The target is an HPr-rel-A system PqqD family peptide chaperone from Sphingomonadales, or possibly one domain of it.

Target sequence: MSGPRYVADAADSTLRVELDGLTALFHRPSGMTHLLAPPAPQILQVLANNPGDPSEIVSRLSQTFEVEGEEAILARLVELEASGLVWRADPGNANAEPRDRAA

Starting nanobody (VHH) sequence: QVQLVESGGGSVQAGGSLRLSCAASGYTSNIQAVAWFRQAPGKGDERVAVIYTRASYTNYADSVKGRFTISQDNAKNTVYLQMNSLKPEDTALYYCASRTYGIPGGGYNNWGQGTQVTVSS

Co-folded model of the target and the binder:
């Protein structure tokens, strides 16, 4: 079926400035600033509105832009996840820990 | 850094309702997600609901969809689980967990002690 769904924070959790074709993005909750090249800012905007898997992200982006294929979008999601800007939404998140680890 | 305290558990007859609370204290500005888990006798842990506190996203286990609702009150740093149409199989220890930003892999790093919910037929 489709890949995992991804989530990003709502737009009011970030500040954006356009700099010569790049976006400088301040992520308020982490306090980190990121320098993002297209299509990363567009992916974040789409996900800020609604979670999506790579196929849904491509579909939403293609309504207004020429888009790379799903493989390219997935690669960007992996990078954004590593940067702490997107997350997997599904309860199937394998990193959910059993209660007994809290002790 | 973050401490979680559950409340609102108790005994109720089938068909009844309970509202659980997960009050967070400490460094709560760094909370990304809060989830409710339950552990029934003889069963493993089940994540019943999750809320991403800074996103428009909630999700539920199939076993509780339509009956349970997760919500938050940011002013009180509290996440709620409204449990309606309770069934005996909902009997479990319910506990909340939170995830802070900066934790790779999406795991939860703070856990509450739990509150018992018992649903009698």
């Amino acid at each position: 079926m489709s890949g995992p769904r991804y989530v990003a924070d709502a737009a009011d959790s970030t500040l954006r400035v356009e700099l010569d074709g790049l976006t400088a993005l301040f992520h308020r909750p982490s306090g980190m600033t990121h320098l993002l090249a297209p299509p990363a800012p567009q992916i974040l905007q789409v996900l800020a509105n609604n979670p999506g898997d790579p196929s849904e992200i491509v579909s939403r982006l293609s309504q207004t832009f020429e888009v790379e294929g799903e493989e390219a979008i997935l690669a960007r999601l992996v990078e954004l996840e590593a940067s702490g800007l997107v997350w997997r939404a599904d309860p199937g998140n394998a990193n959910a820990e059993p209660r007994d680890r809290a002790a | 850094q973050v401490q979680l305290v559950e409340s609102g558990g108790g005994s109720v007859q089938a068909g009844g309702s309970l509202r659980l609370s997960c009050a967070a204290s400490g460094y709560t500005s760094n909370i990304q997600a809060v989830a409710w888990f339950r552990q029934a006798p003889g069963k493993g842990d089940e994540r019943v609901a999750v809320i991403y506190t800074r996103a428009s996203y909630t999700n539920y286990a199939d076993s509780v969809k339509g009956r349970f609702t997760i919500s938050q009150d940011n002013a009180k740093n509290t996440v709620y689980l409204q449990m309606n149409s309770l069934k005996p199989e909902d009997t479990a220890l319910y506990y909340c967990a939170s995830r802070t930003y900066g934790i790779p892999g999406g795991g939860y790093n703070n856990w509450g002690q739990g509150t018992q919910v018992t649903v009698s037929s």

The site consists mostly of loops and includes target V7, D9, A10, H27, P29, P51 and the stretch from W87 onward. At the start, binder Y101 in CDR3 lies against target D9, H27, P29 and W87, while binder Y52 and Y57 in CDR2 meet target V7 and A89. Numbering runs sequentially along each chain and follows no antibody scheme.

All structures and outcomes here come from computation, not from measurement. Each variant is made from the running best, initially the starting design, and compared with it.

## Variant 1

What follows from S to D at position 56, R to L at 99 and G to R at 106?

Prediction: The variant is a poorer predicted binder. The original residues only graze target P51, W87 and N95, respectively. The variant cannot be placed reliably, and such marginal contacts do not explain why.

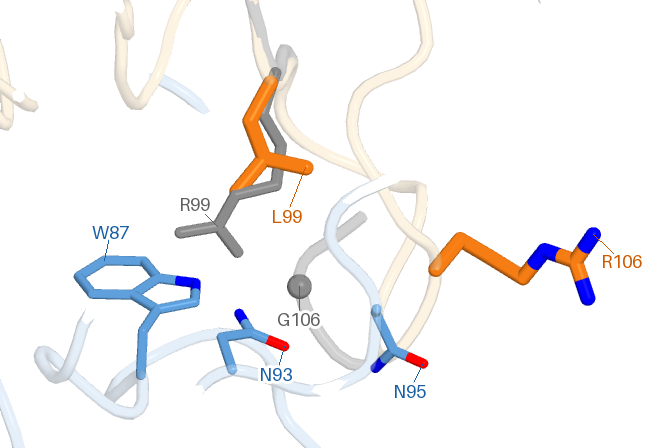
G to R at 106 and R to L at 99 are overlaid on the earlier pose, with old side chains gray, new ones orange and target W87, N93 and N95 blue. These views use one predicted model apiece and draw its polar contacts as dashes; the text counts only contacts that most of the models share.

## Variant 2

How about R to Y at position 54 with G to D at 106?

Prediction: Predicted affinity rises, and both substitutions are carried forward. In CDR2, Y54 keeps the backbone hydrogen bond to target A10 and the packing against P29, and adds contact with target D9 and S13. Binder D106 has no stable partner, so the ring's broader packing is the likelier cause, though it is not tested alone. Elsewhere, binder Y52 shifts from target V7 to W87.

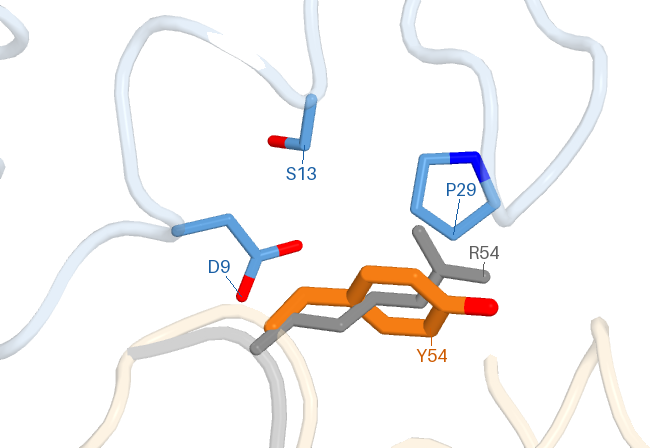
R to Y at 54 is shown beside target D9, S13 and P29.

## Variant 3

What do Y to W at position 52 and Y to M at 101 do?

Prediction: The predicted effect is strongly negative. Binder Y52 rests on target W87, and binder Y101 hydrogen-bonds to target D9. Methionine lacks both ring and hydroxyl, while tryptophan needs more room; either could explain why no dependable complex emerges.

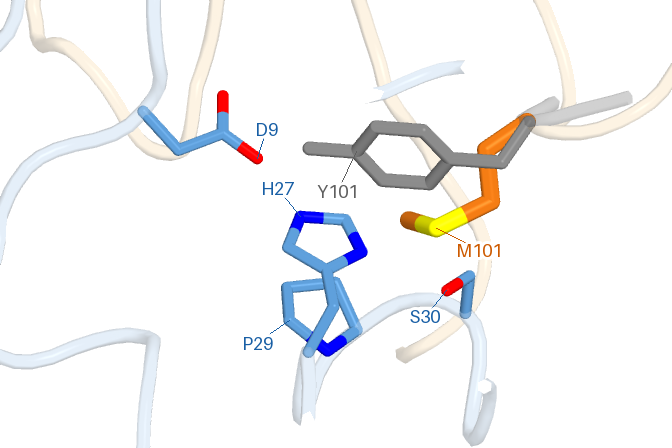
Y to M at 101 is overlaid on the earlier pose near target D9, H27, P29 and S30.

## Variant 4

What if N to S at position 30 accompanies Y to R at 101?

Prediction: The variant is predicted to bind far more weakly. Binder N30 only brushes the target, whereas Y101 nestles among target D9, H27, P29 and S30. Arginine could in principle pair with that aspartate, but its placement is uncertain, suggesting that charge cannot replace the ring.

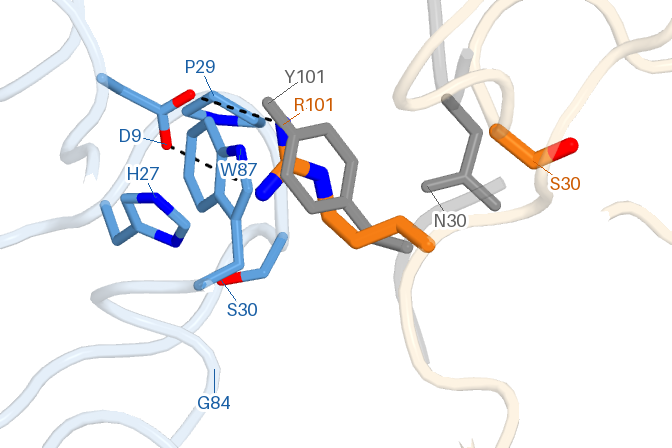
Y to R at 101 and N to S at 30 appear with target D9, H27, P29 and W87.

## Variant 5

How does the design respond to N to R at position 59 and D to G at 106?

Prediction: Predicted affinity falls sharply. Binder N59 skims target D90, binder D106 makes no lasting contact, and the variant has no reliable pose. The starting design accommodates glycine at 106, which casts suspicion on arginine, but the contacts offer no explanation.

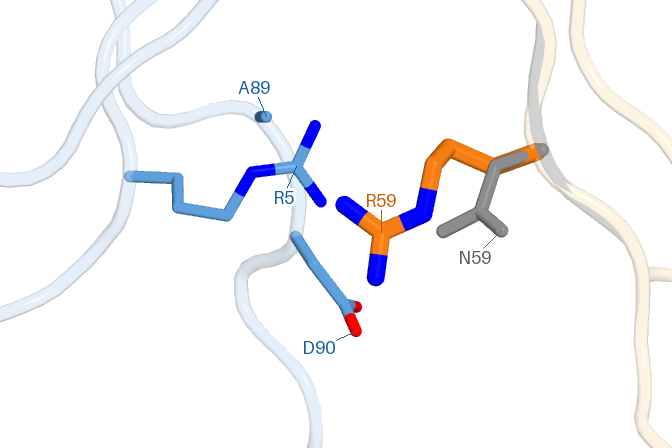
N to R at 59 is overlaid on the earlier pose near target R5, A89 and D90.

## Variant 6

What comes of N to S at position 30, Y to W at 52 and Y to G at 54?

Prediction: The combination is predicted to be highly deleterious. Glycine removes the ring lying against target D9, S13 and P29 and may loosen CDR2. With no trustworthy pose, its effect cannot be separated from the other substitutions.

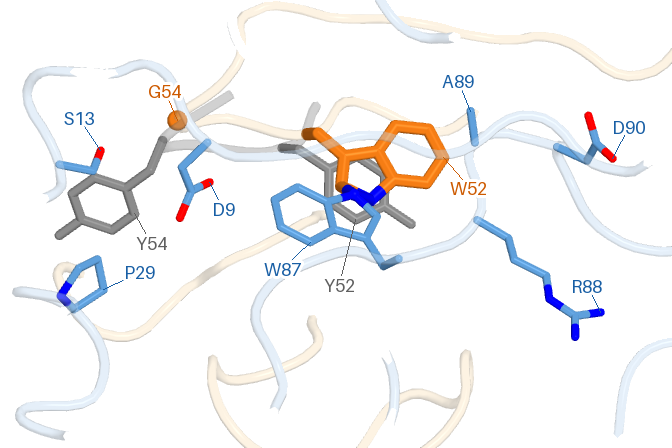
Y to W at 52 and Y to G at 54 appear with target D9, S13, P29 and W87.

## Variant 7

What happens with Q to L at position 32, A to K at 33 and Y to H at 54?

Prediction: The variant is predicted to bind more tightly and becomes the running best. In CDR1, L32 packs against target W87, which glutamine only grazes, and binder K33 forms a salt bridge with target D90, beyond alanine's reach. Binder H54 gives up target S13 but retains D9, P29 and the A10 backbone bond. Nonpolar packing and charge pairing plausibly both help, though neither is isolated.

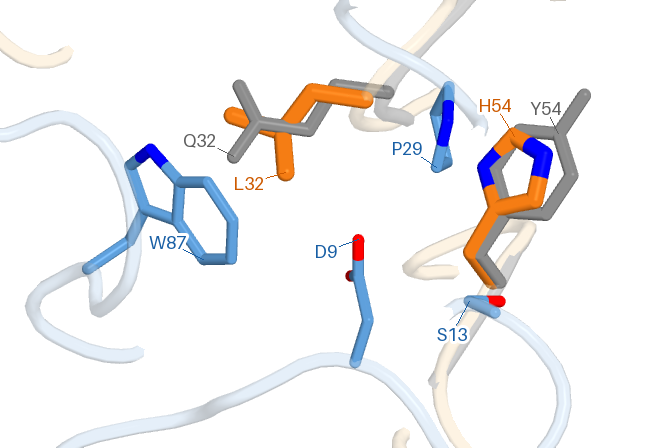
Y to H at 54 and Q to L at 32 are shown with target D9, S13, P29 and W87.

## Variant 8

What about Y to P at position 52 and Y to R at 108?

Prediction: This is a much poorer predicted binder. Both tyrosines hydrogen-bond to target D90, and binder Y52 also bonds to the target's R88 backbone. Proline cannot supply those bonds and may distort CDR2, though the new geometry is unresolved.

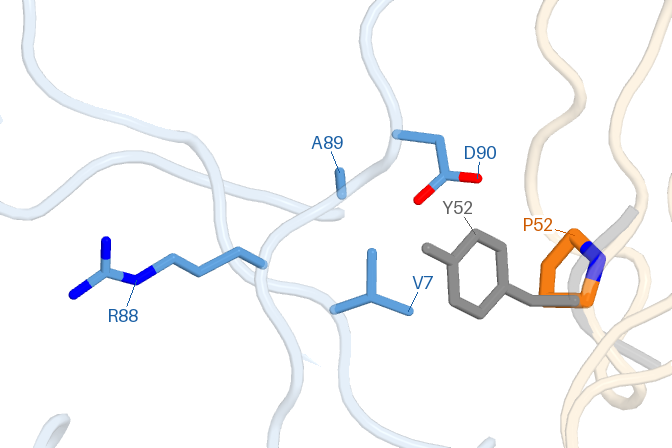
Y to P at 52 is overlaid on the earlier pose near target V7, R88, A89 and D90.

## Variant 9

How do Y to L at position 52, H to I at 54 and Y to S at 57 fare?

Prediction: Predicted affinity drops steeply. The original CDR2 rings together cover target V7, D9, P29, P51 and A89. Their replacements yield no convincing complex, probably because flat packing surfaces and tyrosine hydrogen bonds disappear together.

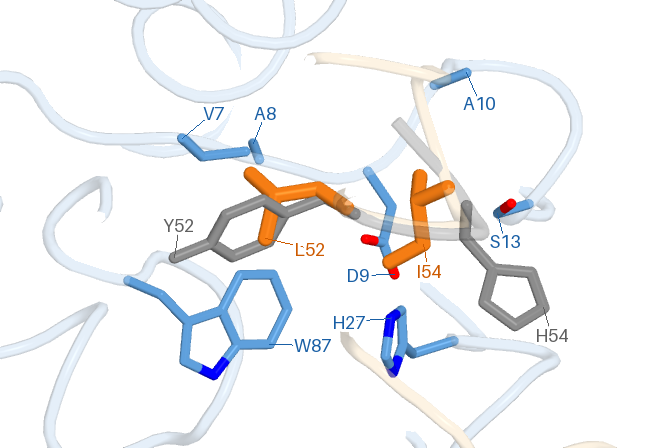
Y to L at 52 and H to I at 54 are overlaid on the earlier pose near target V7, D9, A10 and W87.

## Variant 10

What results from L to I at position 32, Y to R at 101 and Y to E at 108?

Prediction: Much weaker binding is predicted. Binder L32 and Y101 both lean on target W87, while binder Y108 bonds to target D90. No clear pose remains; besides the loss of the ring at 101, glutamate may repel target D90.

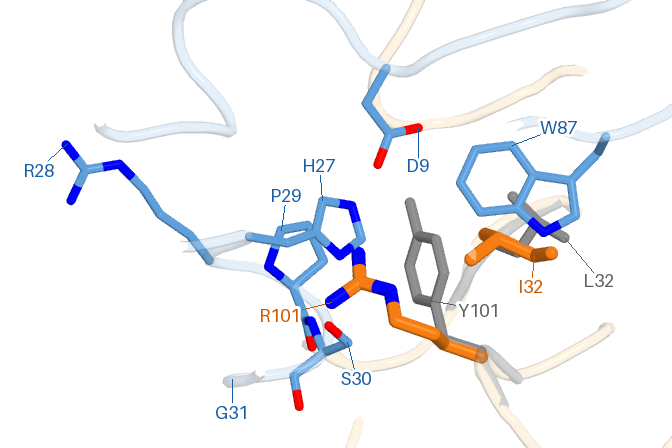
Y to R at 101 and L to I at 32 are overlaid on the earlier pose near target D9, H27, P29 and W87.

## Variant 11

What if Y to D at position 27 joins H to I at 54?

Prediction: The predicted effect is large and negative. Binder I54 still meets target D9 but loses P29 and the A10 backbone bond, and binder D27 loses tyrosine's faint contact with target P29. Arginine, tyrosine and histidine at 54 all support that bond, so isoleucine's branching near the backbone may interfere.

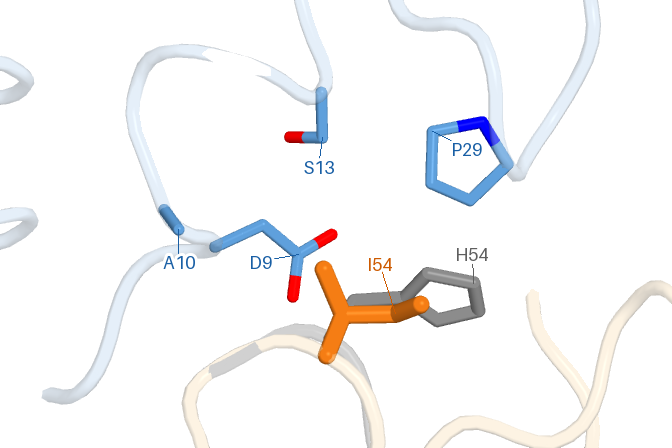
H to I at 54 is shown with target D9, A10, S13 and P29.

## Variant 12

Where do S to I at position 29 and Y to F at 57 lead?

Prediction: The pair is predicted to be beneficial and enters the running best. Binder I29 packs against target P29, which serine hardly reaches, and neighbouring binder N30 gains a hydrogen bond to that proline's backbone. Binder F57 retains target V7, P51 and A89 but loses the bond to the D90 backbone. The closer CDR1 fit may outweigh that loss.

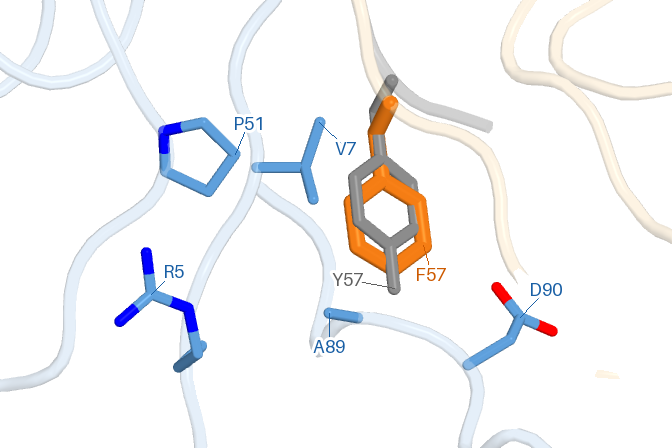
Y to F at 57 is shown with target V7, P51, A89 and D90.

## Variant 13

What do I to P at position 29, N to G at 30 and Y to D at 108 bring?

Prediction: Predicted affinity falls a long way. The substitutions remove the CDR1 side chains holding target P29 and put a negative charge where tyrosine skirts target D90. Either change might explain the lack of a credible pose.

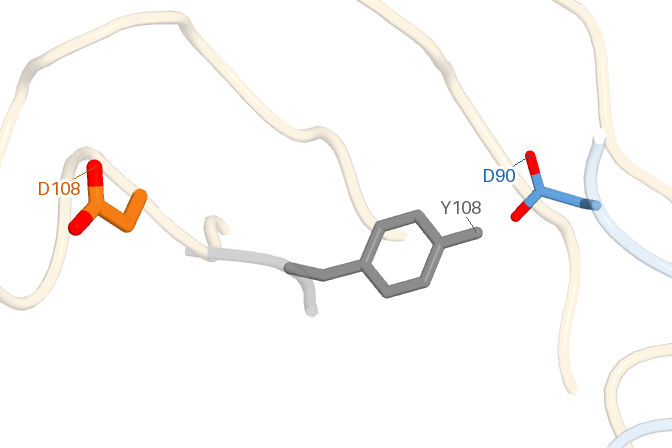
Y to D at 108 is overlaid on the earlier pose beside target D90.

## Variant 14

How about Y to G at position 52 with N to R at 59?

Prediction: The pair is predicted to be severely deleterious. Binder Y52 contacts target V7 and hydrogen-bonds to R88 and D90, while binder N59 now bonds to the target's D90 backbone. Glycine would leave a gap and arginine may not fit, but the variant cannot be positioned with confidence.

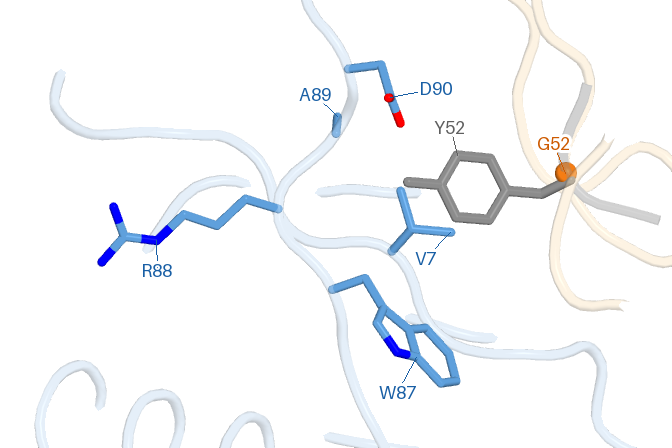
Y to G at 52 is overlaid on the earlier pose near target V7, R88 and D90.

## Variant 15

What follows from L to Y at position 32, F to L at 57 and Y to V at 101?

Prediction: The result is a far poorer predicted binder. It adds bulk beside target W87 and removes the rings facing target P51 and H27. A worse shape match is plausible, although no reliable structure confirms it.

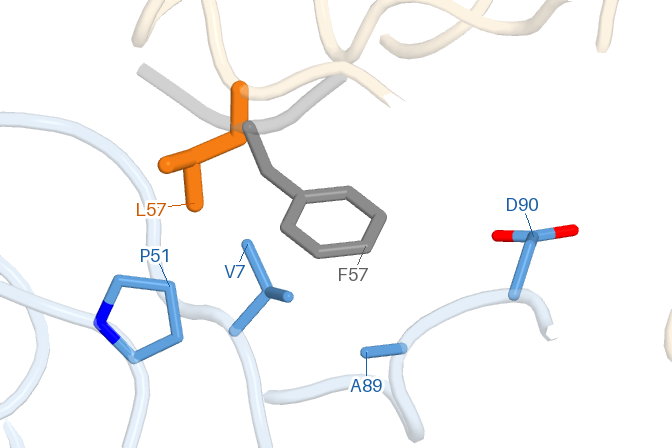
F to L at 57 is overlaid on the earlier pose near target V7, P51 and A89.

## Variant 16

What happens with Y to I at position 101 and G to D at 107?

Prediction: Binding is predicted to weaken greatly. Binder G107 has no consistent contact, while isoleucine cannot reproduce the bond from binder Y101 to target D9. That loss may account for the uncertain pose, though replacing glycine could also reshape CDR3.

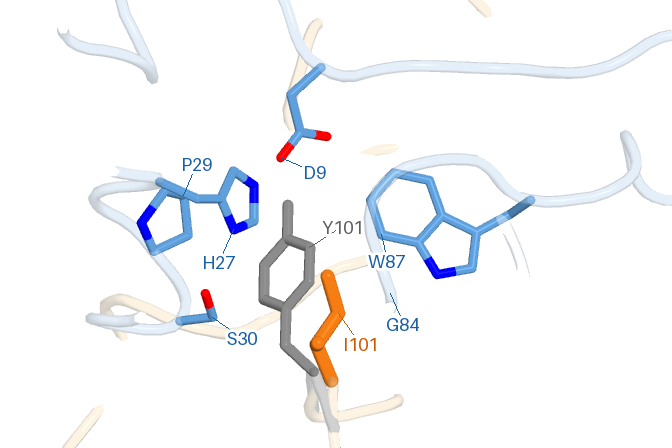
Y to I at 101 is overlaid on the earlier pose near target D9, H27, P29 and W87.

## Variant 17

How do N to D at position 30 and L to N at 32 fare?

Prediction: The predicted effect is negative. Binder D30 touches target P29 but loses the backbone bond, consistent with aspartate lacking asparagine's hydrogen-bond donor. Binder N32 still meets target W87, though a polar amide probably suits that ring less than leucine does.

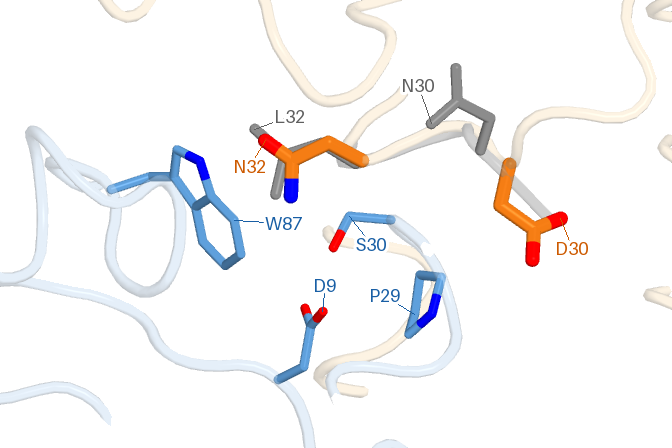
N to D at 30 and L to N at 32 appear with target D9, P29, S30 and W87.

## Variant 18

What comes of Y to L at position 27, F to W at 57 and Y to F at 101?

Prediction: Predicted affinity declines sharply. Phenylalanine keeps the ring at 101 but lacks the hydroxyl for target D9, and tryptophan may crowd target V7, P51 and A89. Binder Y27 is only peripheral. Without a dependable pose, the cause remains open.

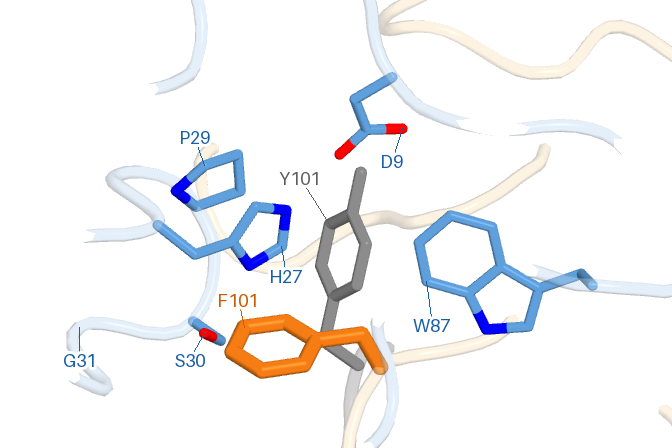
Y to F at 101 is overlaid on the earlier pose near target D9, H27, P29 and W87.

## Variant 19

What about N to S at position 30 with V to L at 50?

Prediction: The variant is predicted to bind more weakly. Serine, perhaps too short, loses the bond to the target's P29 backbone. Leucine only brushes target D90, where valine fits closely, and binder Y52 also loses its hold on that aspartate.

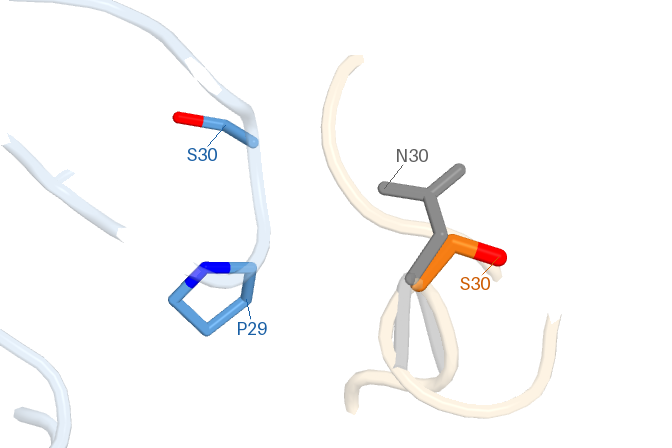
N to S at 30 is shown beside target P29 and S30.

## The overall best

Variant 12 is the best design and a far better predicted binder than the start, with a confidently modelled interface. It carries the new residues I29, L32, K33, H54, F57 and D106.

Final sequence: QVQLVESGGGSVQAGGSLRLSCAASGYTINILKVAWFRQAPGKGDERVAVIYTHASFTNYADSVKGRFTISQDNAKNTVYLQMNSLKPEDTALYYCASRTYGIPGDGYNNWGQGTQVTVSS

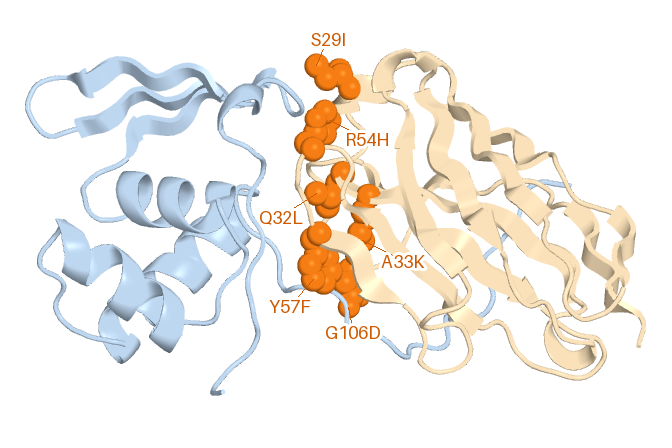
The whole final complex shows the target in pale blue and the binder in pale orange, with side chains that differ from the start as orange spheres.

## What does this target want from a binder?

The predictions favor an aromatic core. Binder Y101 offers a ring to target H27, P29 and W87 and a hydrogen bond to D9, while binder Y52 links target V7, R88 and D90. Position 57 suits phenylalanine or tyrosine against the target's nonpolar V7, P51 and A89. Position 54 suits histidine or tyrosine, with its backbone bonded to target A10.

Around that core, they favor nonpolar binder I29 and L32 against target P29 and W87, and a hydrogen-bonding amide at 30. Target D90 pairs with positively charged binder K33 and R47, supported by binder V50 and N59. Framework residues F37, A61 and D62 extend the interface to target A96, G92 and N93.

The predictions disfavor replacing binder Y52 or Y101, even with other aromatics. They also weigh against glycine or isoleucine at 54, serine or aspartate at 30, arginine at 59 and either charge at 108. Because every variant combines substitutions, these preferences for individual positions remain inferences.